Student: The target is a SnoaL-like domain-containing protein from Hyphomicrobiales, with this sequence: MSREDFNKNLVCGLANALNDHDLMRARSYLTDDLHFIGVFGPTLEGADVYLDAMGRLGAQQTILKCLAEHDDVACFYELSLPAKPEIRLFGCGWFTIDSDRINSIRVVFDPTPLGKT

The starting design is a 77-residue minibinder: SDMENYVGFLRRQFKSLMSNPNATKRQLAIMYNIVRSELEDAREELRRTGSEELKELIRELEEMLRELERAYRRKSQ

In silico complex, binder last:
Amino acid sequence: MSREDFNKNLVCGLANALNDHDLMRARSYLTDDLHFIGVFGPTLEGADVYLDAMGRLGAQQTILKCLAEHDDVACFYELSLPAKPEIRLFGCGWFTIDSDRINSIRVVFDPTPLGKT
Amino acid sequence: SDMENYVGFLRRQFKSLMSNPNATKRQLAIMYNIVRSELEDAREELRRTGSEELKELIRELEEMLRELERAYRRKSQ
């Protein structure tokens, strides 16, 4: 398995674990000092902080495409939220791999549909 | 509940944005629209149910909108 295939499998594994609400499995894909940057600019420092936030939100991710180069993975997805099942949000995450685990996540999605009545 | 979890997430994003000195006018406007949408939903639900808990949520959301509006105006100056 190539490095890029392995790295894409980590990112897909994380998404699948979060979709399944399996936070123990999700945790296994992350470094302890994971750095996360969200759309509104807040950072989350540490894998446990990230997983508490993501677990509470409960977003479902449908992966559309993953592209990998060396230790970088770009993943394009659609998000759906349990609280807003009628809304689909398109987004992308930039993941960086360190020591065979995800160490950095930066996401962008268009949150505009959340503000429509 | 799913809605309670979403409102909790929204509060976290709001607090983070308000404490961020690099927040942009675009981010503030988007958050304003999201909070306004939730306020409209809460007012409609209050009309249906009369729930006292919704009145407190509504007051909180109204205060968030005032804070966002003030922050937005400061960026314009």
């Amino acid at each position: 398995m190539s490095r890029e295939d392995f790295n894409k499998n980590l990112v897909c594994g994380l998404a699948n674990a979060l979709n399944d609400h399996d936070l123990m499995r999700a945790r296994s894909y992350l470094t302890d000092d994971l750095h996360f940057i969200g759309v509104f600019g807040p950072t989350l420092e540490g894998a446990d902080v990230y997983l508490d936030a993501m677990g509470r939100l409960g977003a479902q991710q449908t992966i559309l495409k993953c592209l990998a180069e060396h230790d970088d993975v770009a993943c394009f997805y659609e998000l759906s939220l349990p609280a807003k099942p009628e809304i689909r949000l398109f987004g992308c995450g930039w993941f960086t791999i360190d020591s065979d685990r995800i160490n950095s996540i930066r996401v962008v999605f268009d949150p505009t549909p959340l503000g429509k009545t | 509940s799913d809605m309670e979890n979403y409102v909790g997430f929204l509060r976290r994003q709001f607090k983070s944005l308000m404490s961020n000195p690099n927040a942009t006018k675009r981010q503030l406007a988007i958050m304003y629209n999201i909070v306004r949408s939730e306020l409209e939903d809460a007012r409609e639900e209050l009309r249906r149910t009369g729930s006292e808990e919704l009145k407190e949520l509504i007051r909180e959301l109204e205060e968030m909108l005032r804070e966002l509006e003030r922050a937005y105006r400061r960026k314009s100056q």

How does it sit on the target?

Tutor: It uses two helices. On the first, binder Asp2 and Tyr6 lie against the target loop from Leu81 to Lys84, while Asn5 and Phe9 meet target Arg56 and Leu57. Binder Gln13, Leu17, Gln27, Ile30 and Met31, drawn from both helices, gather around target Phe40. Further along the second helix, Ile34 and Ser37 rest on target Leu114 and Gly115, and Glu38 and Asp41 form salt bridges with target Lys84.

These structures and all the outcomes are computed predictions, unconfirmed by experiment. Each design is compared with the best so far, called the template.

Student: What does Tyr6→Ala do to the binder?

Tutor: Predicted binding is much weaker. Tyrosine rests against target Leu81, Ala83 and Lys84, whereas the alanine design has no reliable placement. A methyl group probably cannot cover the loop surface that the ring does.

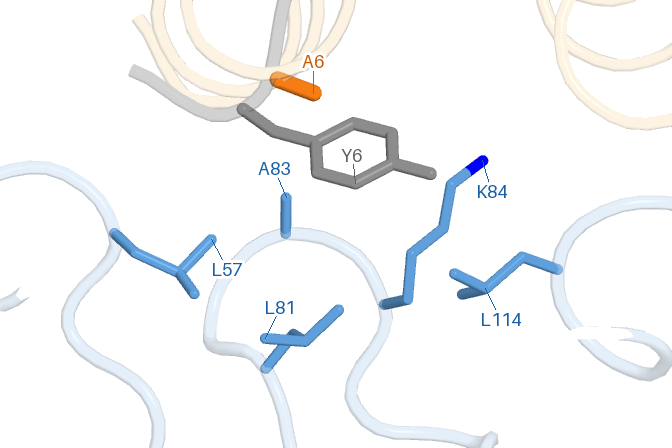
Tyr6→Ala is overlaid on the template's pose, with the old side chain gray, the new one orange, and target residues including Leu81, Ala83 and Lys84 blue. Throughout, dashed lines are the polar contacts of just the one model drawn; some don't hold up in repeat predictions, and the text doesn't count them.

Student: What about Tyr6→Gln?

Tutor: It also scores far below the template, and its position on the target is uncertain. Glutamine has more reach than alanine, but it is flexible and polar. That suggests length alone cannot replace a flat ring beside target Leu81 and Ala83.

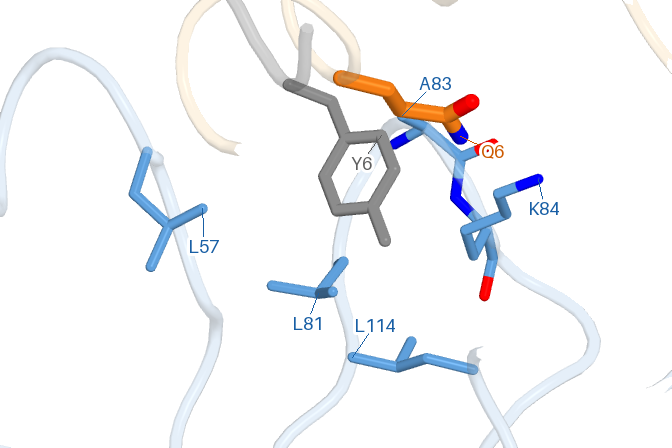
Tyr6→Gln is shown in the template's pose beside target Leu81, Ala83 and Lys84.

Student: And Tyr6→Val together with Phe9→Thr?

Tutor: The predicted effect is strongly negative. The first helix gives up the rings that meet the target's Leu81 loop and Leu57, and no dependable pose emerges. Both replacements are small and beta-branched, which may cost packing and helix stability, but their effects cannot be separated.

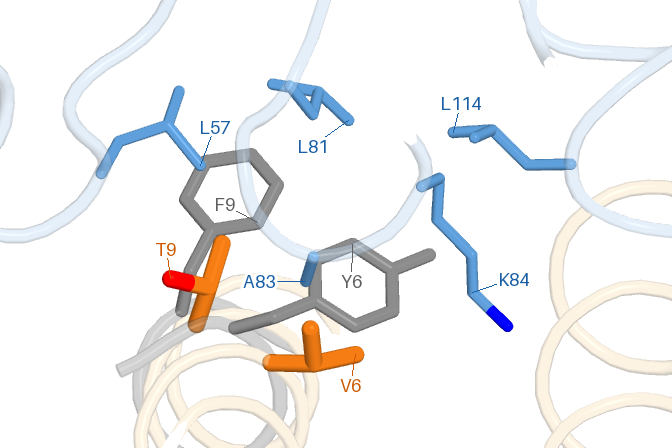
Tyr6→Val and Phe9→Thr are laid onto the template's pose near target Leu57, Leu81 and Ala83.

Student: How does Arg36→Ser fare?

Tutor: It is predicted to be harmless, ranking about level, so the template stays. Neither side chain at this second-helix position keeps a consistent contact with the target, which probably explains the tolerance.

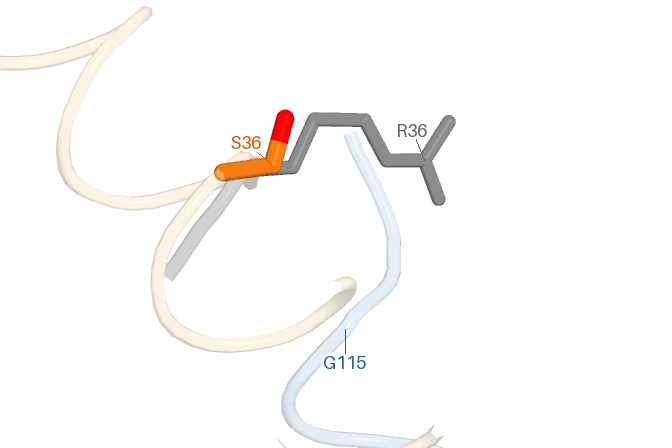
Arg36→Ser is shown with target Gly115.

Student: What happens with Tyr6→Asp?

Tutor: The design ranks far worse and cannot be placed with confidence. Aspartate could in principle pair with target Lys84, but it is short and brings a charge to where the ring covers nonpolar groups. The loop seems to favor a broad packing surface.

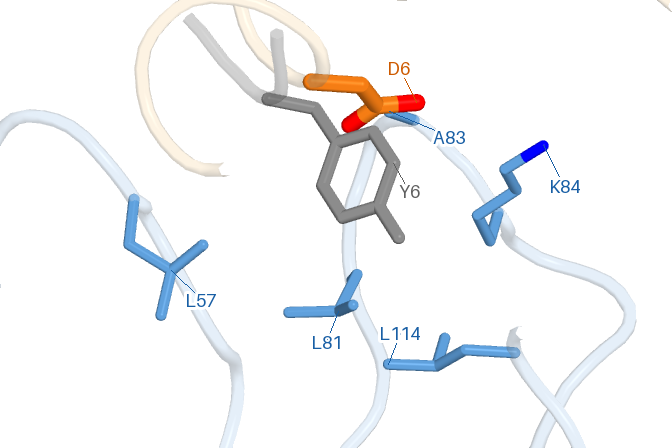
Tyr6→Asp is superimposed on the template's pose by target Leu81, Ala83 and Lys84.

Student: What does Glu38→Arg do?

Tutor: It is predicted to be very harmful. Glutamate on the second helix pairs with target Lys84, and arginine reverses that charge. Repulsion is a plausible cause, though there is no trustworthy pose in which to see it.

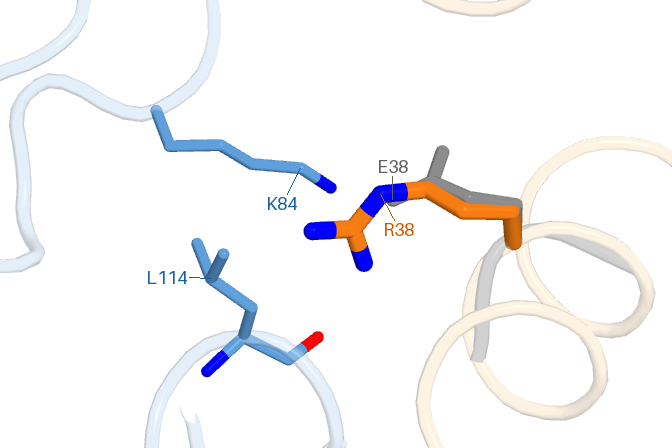
Glu38→Arg is overlaid on the template's pose near target Lys84 and Leu114.

Student: And Glu38→Asn?

Tutor: That scores below the template, though less severely. A neutral amide cannot form the salt bridge to target Lys84, and asparagine tends to suit helices poorly. With the pose uncertain, we cannot conclude that the missing bridge is responsible.

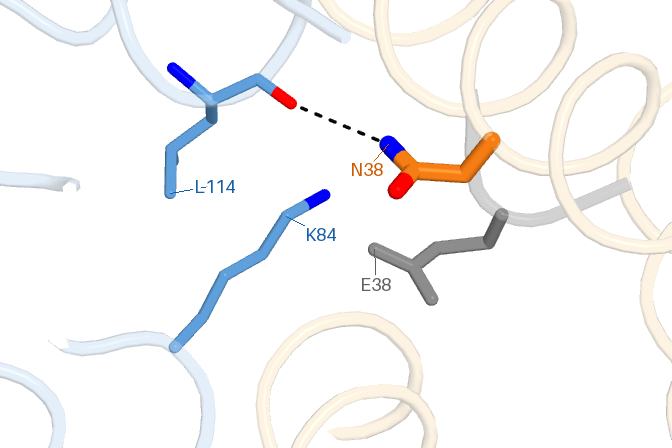
Glu38→Asn appears with target Lys84 and Leu114.

Student: How about Asp2→Val?

Tutor: Predicted binding is essentially unchanged, and the change is not kept. Valine lies against target Pro82 and Ala83 just as aspartate does, and binder Ile34 adds a contact with target Gly115. The charge at this end of the first helix appears dispensable.

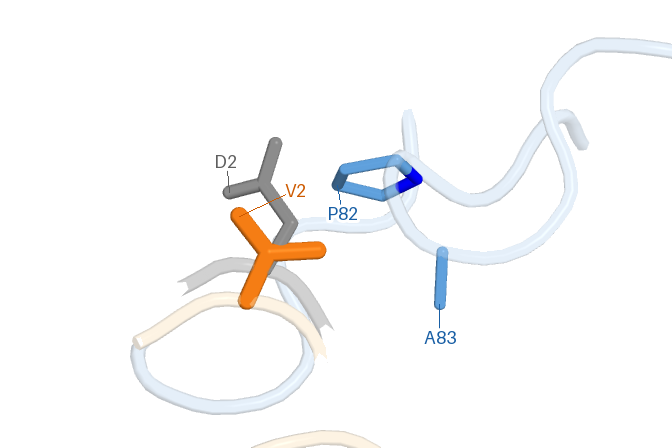
Asp2→Val is shown beside target Pro82 and Ala83.

Student: What comes of Phe9→His with Asn20→His?

Tutor: The pair ranks far worse, with no convincing pose. In the template, Phe9 leans on target Leu57, while Asn20, in a binder loop, only grazes target Phe40 and Gly41. A more polar ring may suit the leucine poorly, but either change could contribute.

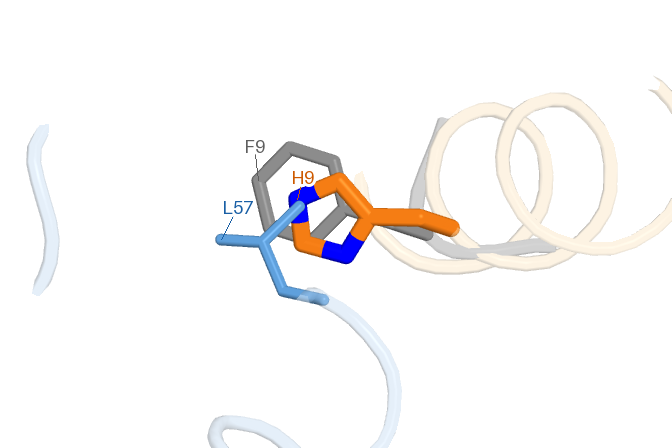
Phe9→His is laid onto the template's pose next to target Leu57.

Student: And Asp2→Asn with Ile30→Glu?

Tutor: Predicted binding is weaker, and the placement becomes unreliable. Binder Asp2 normally meets target Pro82 and Ala83, and binder Ile30 sits against target Phe40 and Pro111. A charge against those last two nonpolar rings is the likelier problem, although this design does not isolate it.

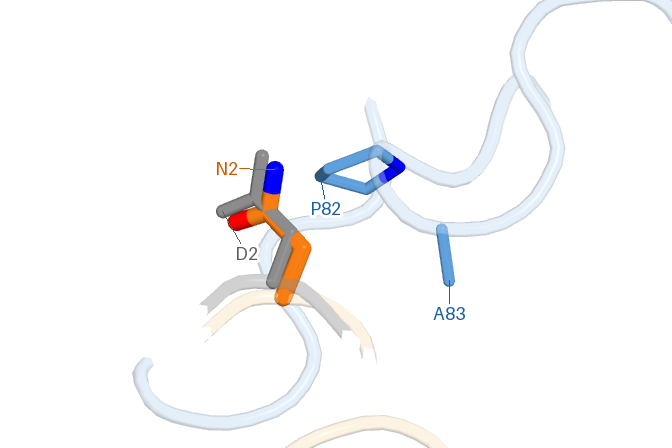
Asp2→Asn is drawn with target Pro82 and Ala83.

Student: What does Asn5→Gly do?

Tutor: It scores far above the template and takes its place. Asparagine presses on target Arg56, whereas glycine only brushes Arg56 and Leu57, and binder Phe9 now reaches target Phe36. Glycine usually destabilizes a helix, but removing the side chain here may let the first helix settle more snugly.

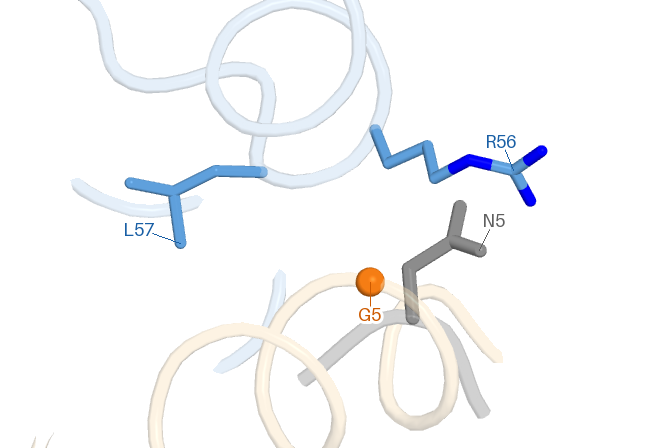
Asn5→Gly is shown facing target Arg56 and Leu57.

Student: With Gly5 in place, what about Ser16→His?

Tutor: The predicted effect is large and negative. In this template, serine hydrogen-bonds to the target backbone at Phe40, Gly41 and Pro42. Histidine instead lies against target Gly41, Pro42 and Thr43. Binder Phe9 also trades target Phe36 for Ala53, and binder Glu40 meets target Thr117. The bulky ring probably prevents the close approach that a small hydroxyl allows.

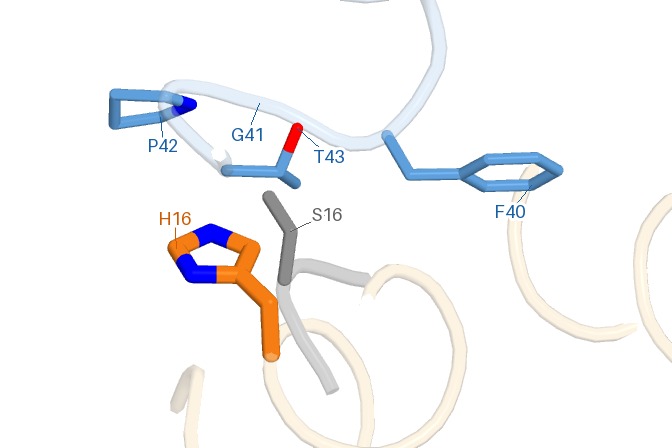
Ser16→His appears alongside target Phe40, Gly41, Pro42 and Thr43.

Student: How does Ile30→Thr compare?

Tutor: It ranks worse. Isoleucine fits against target Phe40 and Pro111, which the smaller, more polar threonine hardly reaches. Other contacts rearrange: binder Ile34 picks up target Pro111, for example, while binder Phe9 loses target Phe36 and Met54. This patch seems to need nonpolar bulk, consistent with the design containing Glu30.

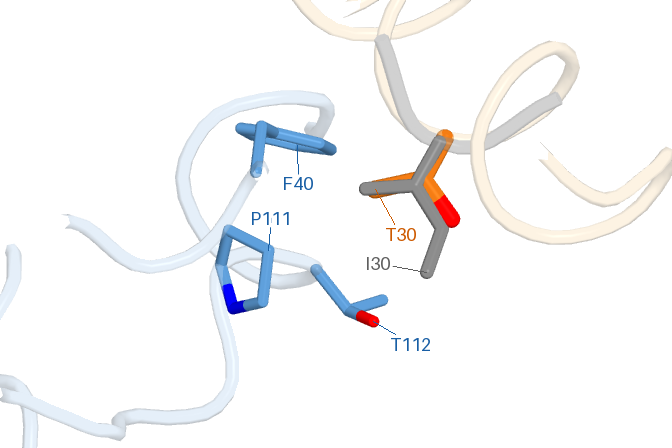
Ile30→Thr is shown near target Phe40, Pro111 and Thr112.

Student: What about Phe9→Trp together with Gln13→Asn?

Tutor: Predicted binding is stronger, and both changes join Gly5 in the template. Tryptophan keeps the contact with target Leu57 and reaches Leu114, giving up Phe36 and Met54. Asparagine stays against target Phe40, adds a hydrogen bond to its backbone and touches Pro42. Among other shifts, binder Tyr6 gains target Leu114 and binder Asn33 gains target Gly115, while binder Ser16 loses its hydrogen bond to target Pro42. The larger ring and the shorter amide may each help, but neither can be credited alone.

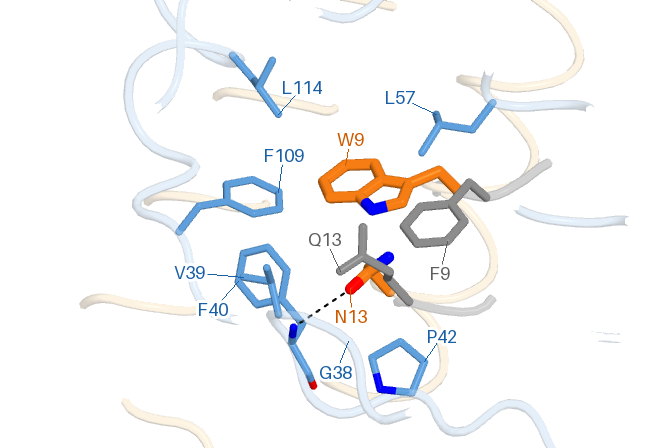
Phe9→Trp and Gln13→Asn are shown among target residues including Phe40, Pro42, Leu57 and Leu114.

Student: What is the effect of Asn33→Asp?

Tutor: The predicted effect is neutral, so Asn33 stays. Both residues rest on target Gly115, and binder Ile34 gains a contact with target Phe40. Their similar shapes may matter more here than their different charges.

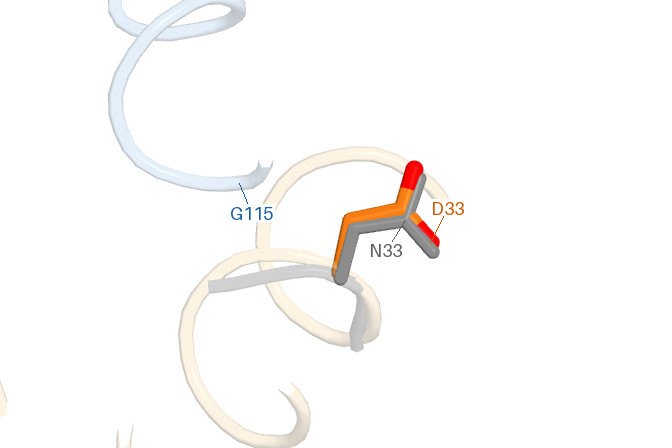
Asn33→Asp is drawn beside target Gly115.

Student: And Arg26→Tyr?

Tutor: This design scores below the template. Both side chains, early in the second helix, only skim target Thr112, so the contacts do not explain the drop.

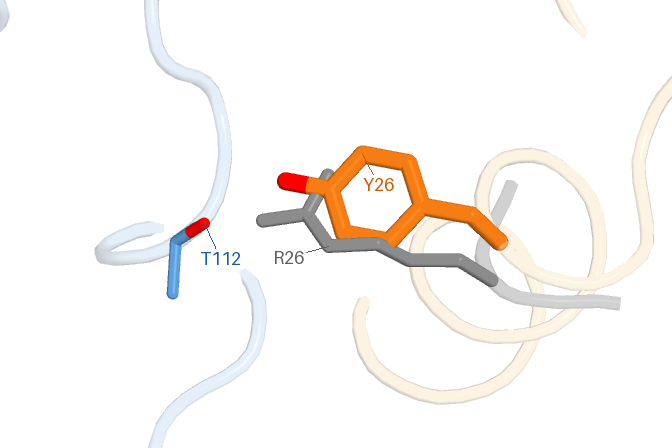
Arg26→Tyr appears with target Thr112.

Student: What happens with Glu38→Thr?

Tutor: It ranks better and becomes the template. The salt bridge from this position to target Lys84 disappears, and threonine makes no lasting target contact. However, binder Ser37 now hydrogen-bonds to that lysine and binder Ile34 meets target Phe40, although binder Tyr6 loses target Leu114. Threonine may help indirectly, by letting its neighbors fit differently. The asparagine change belongs to an earlier template, so the two neutral residues are not strictly comparable.

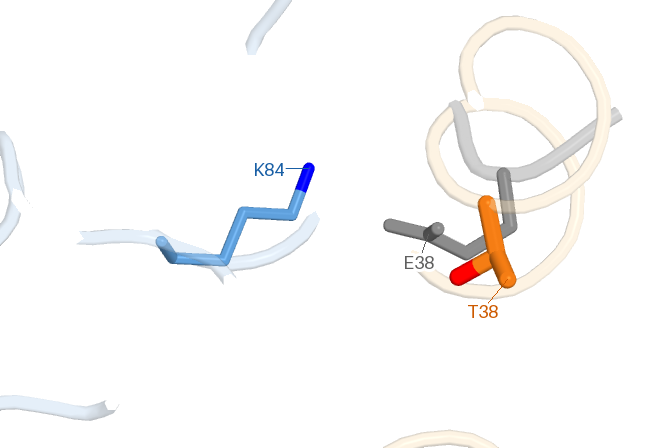
Glu38→Thr is shown near target Lys84.

Student: How does Trp9→Val fare?

Tutor: Predicted binding is far weaker. Tryptophan spans target Leu57 and Leu114, but with valine the binder shifts, and this position meets target His21 and Leu23 instead. Binder Tyr6 loses target Leu81, and binder Asn13 loses both target Pro42 and its hydrogen bond to Phe40. A large ring here probably anchors the whole first helix.

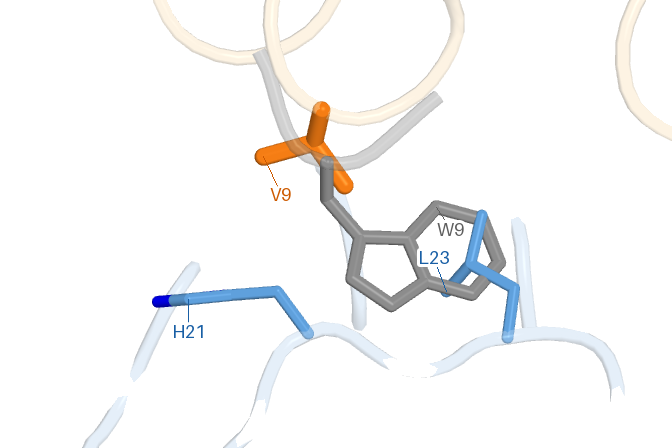
Trp9→Val is shown by target His21 and Leu23, with the template binder overlaid on the new pose.

Student: Which design is best overall?

Tutor: The one carrying Asn5→Gly, Phe9→Trp, Gln13→Asn and Glu38→Thr. It ranks far better than the start, and its interface is predicted with confidence.

Its sequence is: SDMEGYVGWLRRNFKSLMSNPNATKRQLAIMYNIVRSTLEDAREELRRTGSEELKELIRELEEMLRELERAYRRKSQ

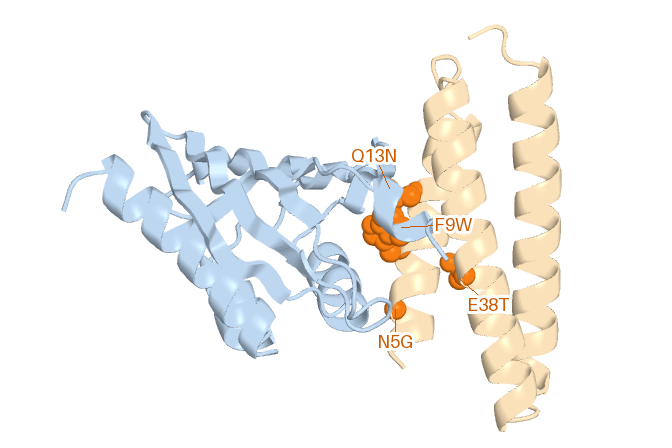
The whole final complex shows the target in pale blue and the binder in pale orange, with side chains that differ from the start as orange spheres.

Student: So what does this target want from a binder?

Tutor: The predictions favor large aromatic residues on the binder's first helix: Tyr6 against target Leu81, Ala83 and Lys84, and Trp9 across target Leu57 and Leu114. Nearby, they favor glycine at binder position 5. Compact polar residues suit the target's Phe40 loop, where binder Asn13 and Ser16 hydrogen-bond to the backbone, though the gain with Asn13 is seen only alongside Trp9.

Nonpolar side chains carry much of the rest. Binder Leu17, Met31 and Ile34 surround target Phe40, and binder Ile30 covers target Pro111. Target Lys84 takes a hydrogen bond from binder Ser37 and a salt bridge from binder Asp41, and in that setting threonine is preferred to glutamate at position 38. Binder positions 2, 33 and 36 tolerate the single changes tried.

The predictions argue against small or nonaromatic residues at binder positions 6 and 9, a bulky ring at 16, tyrosine at 26, a polar residue at 30, and arginine or asparagine at 38.